# Shaping a minibinder against a Mu transposase C-terminal domain-containing protein

The target is a Mu transposase C-terminal domain-containing protein from Pseudomonas, possibly represented here by a single domain. Its site is one face of a helix, together with nearby loops.

Target sequence: MTIKQAMDEELKKFMPPPPPSLEQVQRLILHKNKTTRTVQHYGIEFEGFQYNSYAFKEVTRDFLQQQVTILFNPAECAAIYAVDPRSGELIKLDCKMRDVPNVSFEVIKEIRKQYERDPQTMTGHDYHRVYASLLIKWTTDSTRRRSKISDHNRAGQKKSS

Starting binder sequence: SIEEILEIVQKEIEITIKEYQKAVKAYENSSDDEEKDKIFKKEFELLRKLEKLLVAQEVLKNQ

This is the structural model for those sequences.
Amino acid sequence: MTIKQAMDEELKKFMPPPPPSLEQVQRLILHKNKTTRTVQHYGIEFEGFQYNSYAFKEVTRDFLQQQVTILFNPAECAAIYAVDPRSGELIKLDCKMRDVPNVSFEVIKEIRKQYERDPQTMTGHDYHRVYASLLIKWTTDSTRRRSKISDHNRAGQKKSS
Amino acid sequence: SIEEILEIVQKEIEITIKEYQKAVKAYENSSDDEEKDKIFKKEFELLRKLEKLLVAQEVLKNQ
């Protein structure tokens, strides 16, 4: 370690840190939102969706039926992240439902409640249509202040975006 | 004034709903997969715009 390196390290202790990068903000959100799930042959099931990616194939093969740590952003349902048990690195897992709207998991739950048919038959387009109907219903309800969609979009650093 | 802004927001909400409904019909009437994909992306953009307008309206009404 050079004298310059030692001085730089000491100065960091006494100065306010720079604002976090977008990557650091994402890591903080994900770190606060973690759980475990069982590795299945199709990937990971979380909140009623299946998640996978090509990068996850070796973990699926080698850790089948074992627990893996997953991290997620509650405001964004389109992806979750698995901690690779061997390397500790994050592997992005995408929602297998094509065209799923990237809304919060709480909005997804509300969408499923409003769907009049078996939720297991829903396509990504069905999710979009029900989402639209919830928003349009909100416009016509002059007596209500907020919907669950409004609450979820105001809660995070990315409200309605 | 806040009242004038609320009228503008309400008009934009109504326009956005009509544009969304029009896009849904255009999607259903299209037979070209590339065209349908573009329309579907527009549908979601309109829904996100609608949600932002609804949040803005609620905030302004609470002033």
């Amino acid at each position: 370690m050079t004298i310059k390196q030692a001085m730089d390290e000491e100065l960091k202790k006494f100065m306010p840190p720079p604002p976090p990068s977008l990557e650091q903000v994402q890591r903080l959100i994900l770190h606060k939102n973690k759980t475990t799930r069982t590795v299945q042959h199709y990937g990971i099931e979380f909140e009623g969706f299946q998640y996978n990616s090509y990068a996850f194939k070796e973990v699926t093969r080698d850790f089948l039926q074992q627990q893996v740590t997953i991290l997620f952003n509650p405001a964004e349902c389109a992806a979750i992240y698995a901690v690779d048990p061997r390397s500790g690195e994050l592997i992005k897992l995408d929602c297998k439902m094509r065209d799923v709207p990237n809304v919060s998991f709480e909005v997804i739950k509300e969408i499923r409640k409003q769907y009049e048919r078996d939720p297991q038959t829903m396509t990504g387009h069905d999710y979009h249509r029900v989402y639209a109907s919830l928003l349009i219903k909100w416009t016509t309800d002059s007596t209500r202040r907020r919907s669950k969609i409004s609450d979820h979009n105001r809660a995070g650093q990315k409200k309605s975006s | 004034s806040i009242e004038e802004i609320l009228e503008i927001v309400q008009k934009e909400i109504e326009i956005t709903i009509k544009e969304y409904q029009k896009a849904v019909k255009a999607y259903e009437n299209s037979s070209d997969d590339e065209e349908k994909d573009k329309i579907f992306k527009k549908e979601f953009e309109l829904l996100r715009k609608l949600e932002k307008l609804l949040v803005a309206q609620e905030v302004l009404k609470n002033q």

The binder has 63 residues, so any higher residue number belongs to the target. Its two helices lie against the target helix, from polar His125, His128 and Arg129 to the more hydrophobic surface around Ala132, Leu135 and Ile136. All structures and binding outcomes here are computed, not measured. Each design is made from, and compared with, the best so far, called the incumbent.

## The edges of the interface

Design 1: what does Q57F, in binder helix 2, do?

Prediction: It is disfavored by the calculation. Gln57 has no steady target contact, and with phenylalanine the binder cannot be placed reliably. The contacts do not explain the loss.

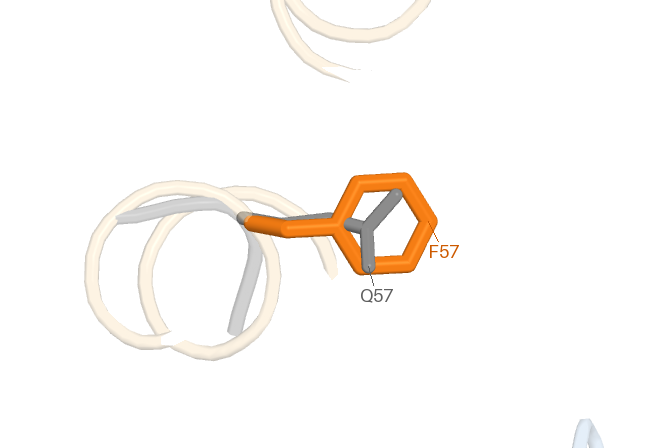
Q57F, with the old side chain gray and the new one orange; target residues, blue in other close-ups, are too distant to be drawn. Dashes in these pictures mark polar contacts in a single prediction; the description keeps to bonds found in a majority of the models.

Design 2: how does F40A, in helix 2, fare?

Prediction: The modelled interface improves greatly, and this becomes the incumbent. Phe40 lies against the target's Asp99, His125 and His128, whereas Ala40 touches only His125. The binder shifts: its Glu43 now meets and hydrogen-bonds to His125, and its Phe44 trades Pro101 for Asp99. Binder Tyr27 gives up its hydrogen bond to His125, and Glu51 leaves Leu135. Removing the bulky ring probably lets the helices settle into a better fit.

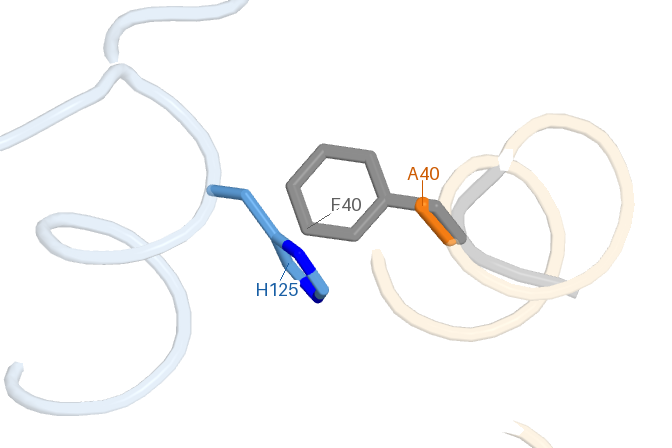
F40A beside target His125.

Design 3: what follows from Y27L, in helix 1?

Prediction: A large predicted loss. Tyr27 rests against target His125, and the leucine variant finds no dependable placement. A flat aromatic ring may suit that histidine better than a branched chain.

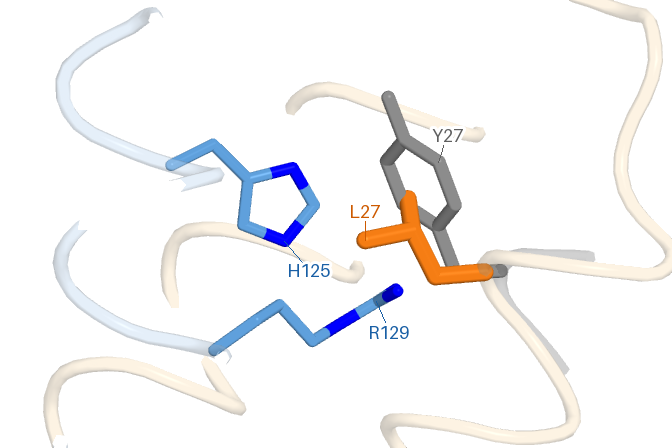
Y27L with target His125 and Arg129.

## The central packing surface

Design 4: what happens with Y20I+E51H, one substitution in each helix?

Prediction: The pair is strongly disfavored. In the incumbent, Tyr20 covers target Ala132 and Ile136, while Glu51 touches and hydrogen-bonds to Tyr131. The variant's position is uncertain, and either substitution could be responsible.

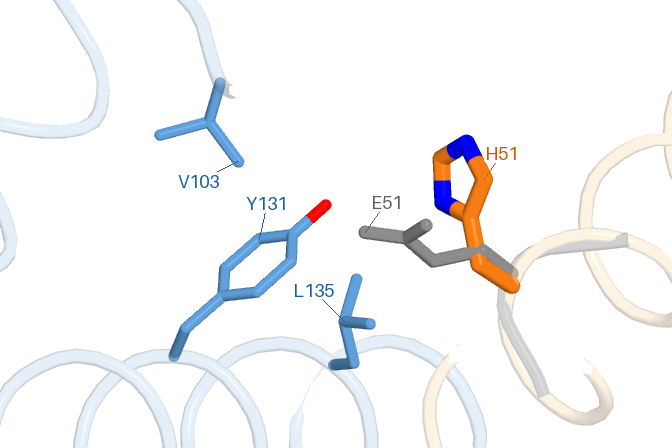
E51H with target Val103, Tyr131 and Leu135.

Design 5: what is the effect of L47S, in helix 2?

Prediction: The modelled interface deteriorates sharply. Leu47 nestles among target His128, Tyr131, Ala132 and Leu135, and with serine no reliable complex emerges. A small polar side chain presumably leaves this largely nonpolar patch underfilled.

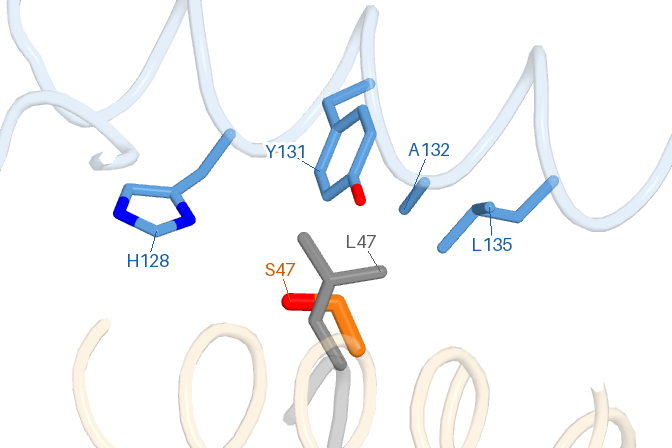
L47S with target His128, Tyr131, Ala132 and Leu135.

Design 6: how does F44I, in helix 2, compare?

Prediction: It brings a predicted loss. Phe44 spans target Asp99, His125 and His128, but isoleucine no longer reaches His125. The ring's breadth seems to matter beyond hydrophobicity alone.

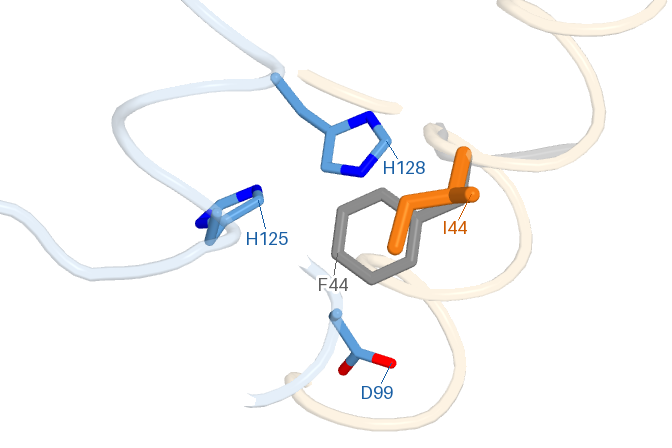
F44I with target Asp99, His125 and His128.

Design 7: what comes of I17V+F44Q, in helices 1 and 2?

Prediction: The calculation disfavors it heavily. Val17 preserves the contact with target Ile136, and binder Ile13 picks up Thr139, but Gln44 retains only His128, losing Asp99 and His125. The missing ring is a plausible cause, although the two substitutions are not separated.

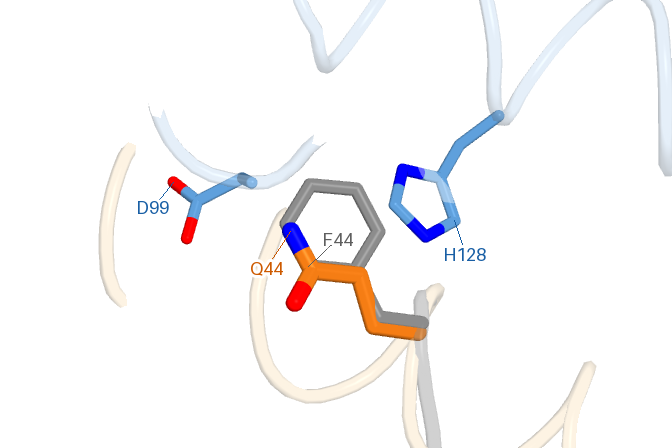
F44Q with target Asp99 and His128.

Design 8: what about E43Q+L54F, both in helix 2?

Prediction: The predicted loss is large. Glu43 hydrogen-bonds to target His125 and forms a salt bridge with Arg129, while Leu54 sits against Leu135, Trp138 and Thr139. Glutamine removes the charge and phenylalanine may crowd its neighbors, but the variant has no trustworthy placement, and neither change can be singled out.

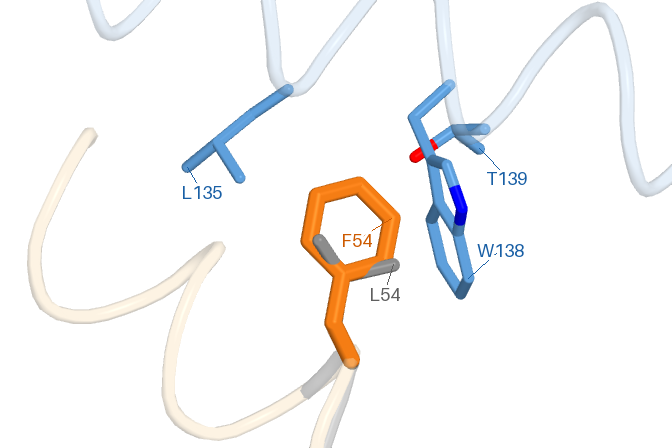
L54F with target Leu135, Trp138 and Thr139.

## The polar rim and the face of helix 2

Design 9: what does Q21R+E28D do in helix 1?

Prediction: It is favored by the calculation, and both substitutions join F40A in the incumbent. Gln21 has no lasting contact, and Arg21 only grazes target Ile136. Asp28 keeps the salt bridge that Glu28 makes with Arg129, and another appears between binder Asp37 and target Arg98. That added pairing may explain the gain, which cannot be assigned to either substitution alone.

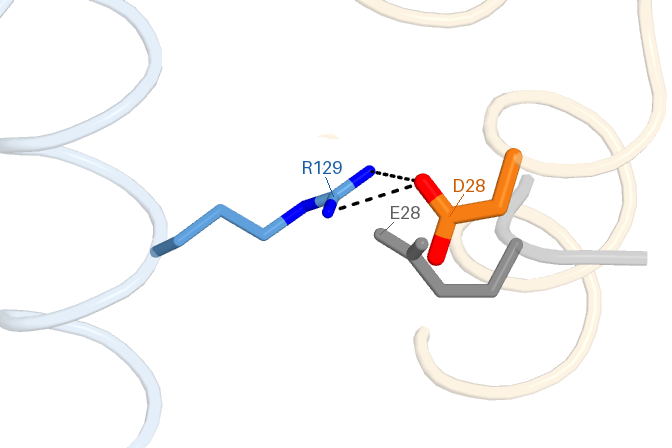
E28D beside target Arg129.

Design 10: how does E51H+N62R, in helix 2, fare?

Prediction: The modelled interface deteriorates. Glu51 hydrogen-bonds to target Tyr131, whereas His51 merely brushes Tyr131 and Leu135. Position 62 makes no steady contact in either form, so the lost hydrogen bond is the likelier cause.

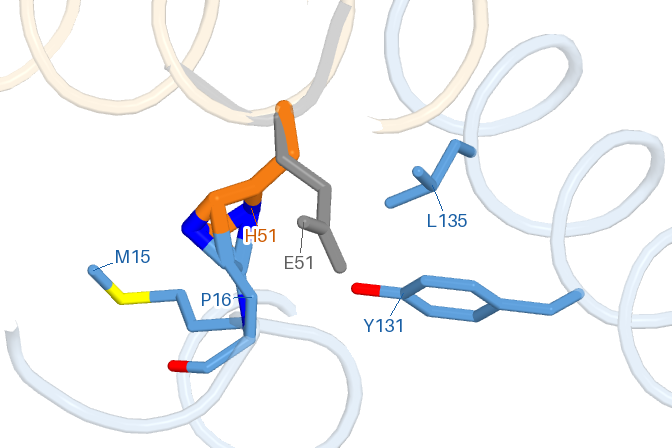
E51H with target Met15, Pro16, Tyr131 and Leu135.

Design 11: what results from L47S+L54A, both in helix 2?

Prediction: Essentially no change, so the incumbent stays. Ser47 replaces leucine's broad packing with a hydrogen bond to target His128, and position 54 moves from Leu135 and Thr139 to Trp138. Binder Ile13 gains Thr139 and Glu51 gains Leu135. These contacts may offset the lost packing, unlike in design 5, which also starts from a different incumbent.

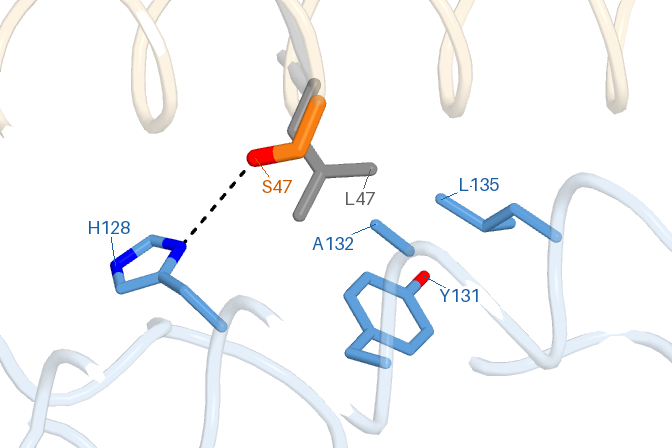
L47S among target His128, Tyr131, Ala132 and Leu135.

Design 12: and L47S+N62R, in the same helix?

Prediction: This pair is disfavored. Ser47 only skims target His128, Ala132 and Leu135, with no hydrogen bond to replace leucine's packing. Arg62, like Asn62, has no steady partner.

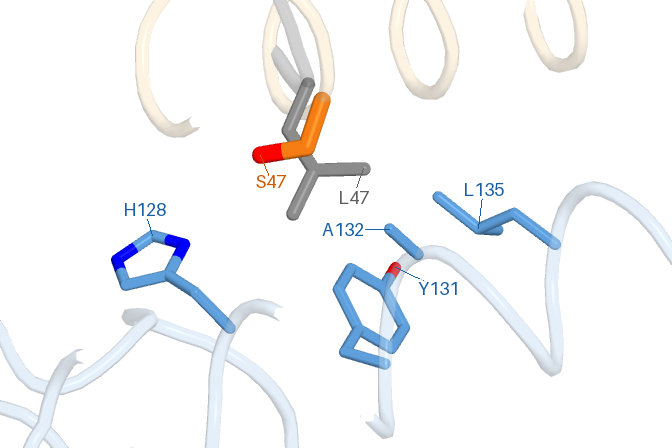
L47S facing target His128, Tyr131, Ala132 and Leu135.

Design 13: what does N62R do alone?

Prediction: The calculation is indifferent, and the substitution is not kept. Neither side chain engages the target from this end of helix 2. That points to E51H and L47S as the sources of the losses in designs 10 and 12.

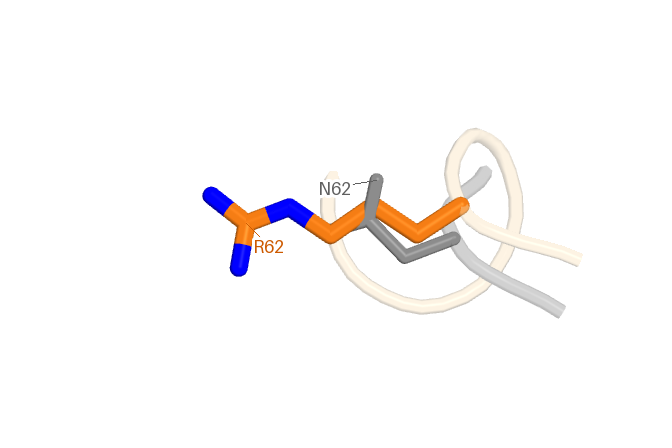
N62R, with no target residue near enough to be drawn.

Design 14: how does D28L+E51Q, across both helices, compare?

Prediction: A large predicted loss. Leu28 gives up the salt bridge to target Arg129, while Gln51 keeps the hydrogen bond to Tyr131 but not the packing against it. The broken salt bridge may well contribute, though two negative charges disappear together.

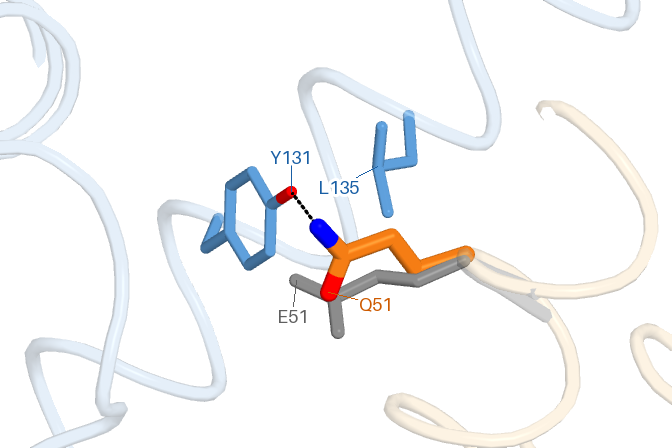
E51Q with target Tyr131 and Leu135.

## The Leu135 patch and the target loops

Design 15: what follows from L50M, in helix 2?

Prediction: The modelled interface holds level, and Leu50 stays. Methionine keeps leucine's contact with target Leu135 and adds Ile136. The binder shifts, and its Lys41 no longer sits near the similarly charged Arg98. Neither apparent benefit yields a clear gain.

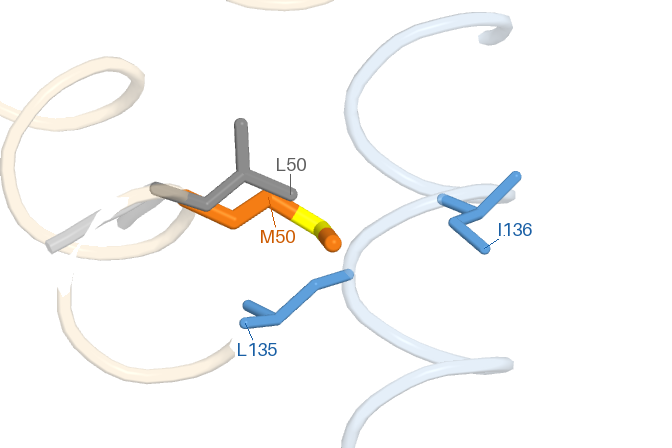
L50M with target Leu135 and Ile136.

Design 16: what is the effect of D37E+L54V, in helix 2?

Prediction: A near tie, which leaves the incumbent in place. Glu37 preserves the salt bridge to target Arg98 but approaches negatively charged Asp99. Val54 touches Trp138 instead of Leu135 and Thr139, and binder Leu47 loses Leu135. Together, these conservative changes appear tolerated.

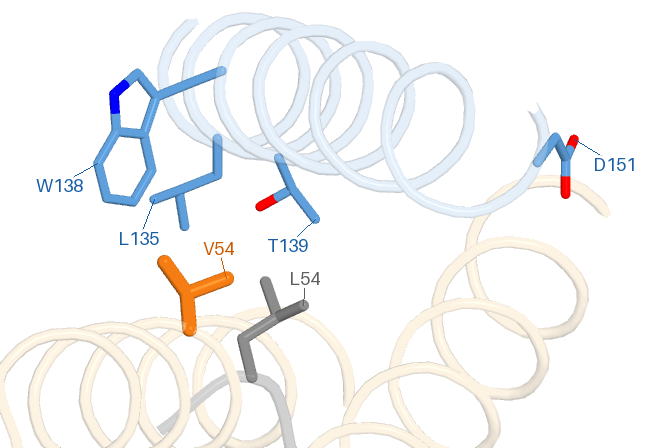
L54V with target Leu135, Trp138, Thr139 and Asp151.

Design 17: what happens with F44I+Q57F, in helix 2?

Prediction: The calculation disfavors it. Ile44 again keeps target Asp99 and His128 but loses His125. Phe57, unlike glutamine, lies against Arg146, which apparently does not compensate.

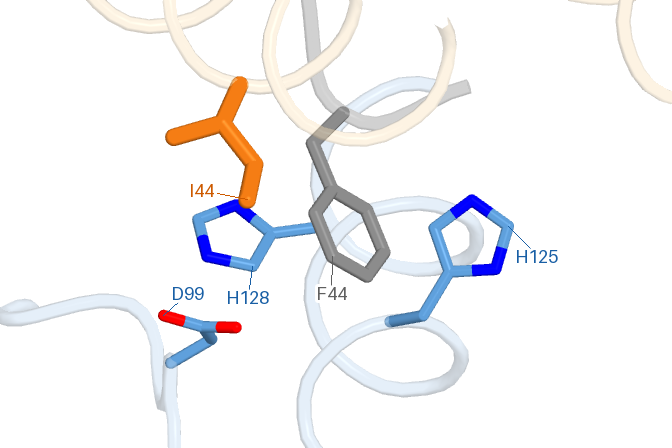
F44I beside target Asp99, His125 and His128.

## The whole interface

The best overall is design 9, carrying Q21R+E28D+F40A. It is a large predicted gain over the start, and its interface is modelled with confidence.

Final binder sequence: SIEEILEIVQKEIEITIKEYRKAVKAYDNSSDDEEKDKIAKKEFELLRKLEKLLVAQEVLKNQ

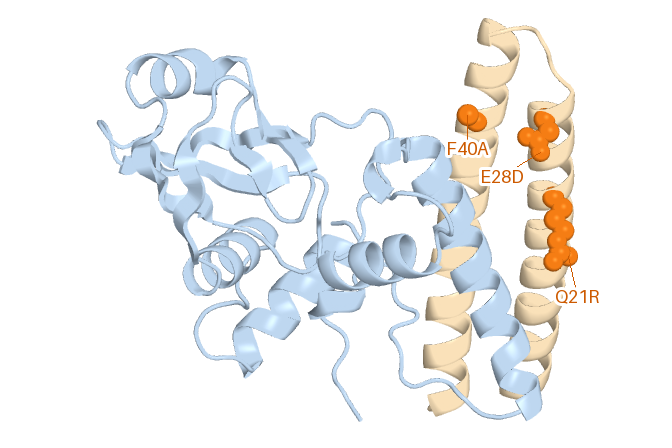
The final complex, with the target pale blue, the binder pale orange and the side chains that differ from the start as orange spheres.

The predictions favor aromatic rings at binder positions 27 and 44, against the target's histidines, with a small side chain at 40. They also favor a hydrophobic center at Leu47, where serine breaks even only alongside L54A. Binder Ile17, Tyr20, Leu50 and Leu54 extend this surface. Methionine is tolerated at 50, as are smaller side chains at 54 in the pairs tried.

Around that center, the favored design uses acidic side chains: binder Asp28 and Glu43 for target Arg129, Asp37 for Arg98, and Glu51 for the hydrogen bond to Tyr131. The evidence for these comes from paired substitutions, so their individual importance is less certain. The calculations argue against restoring phenylalanine at 40, introducing it at 57, removing the rings at 27 or 44, or neutralizing the acidic rim.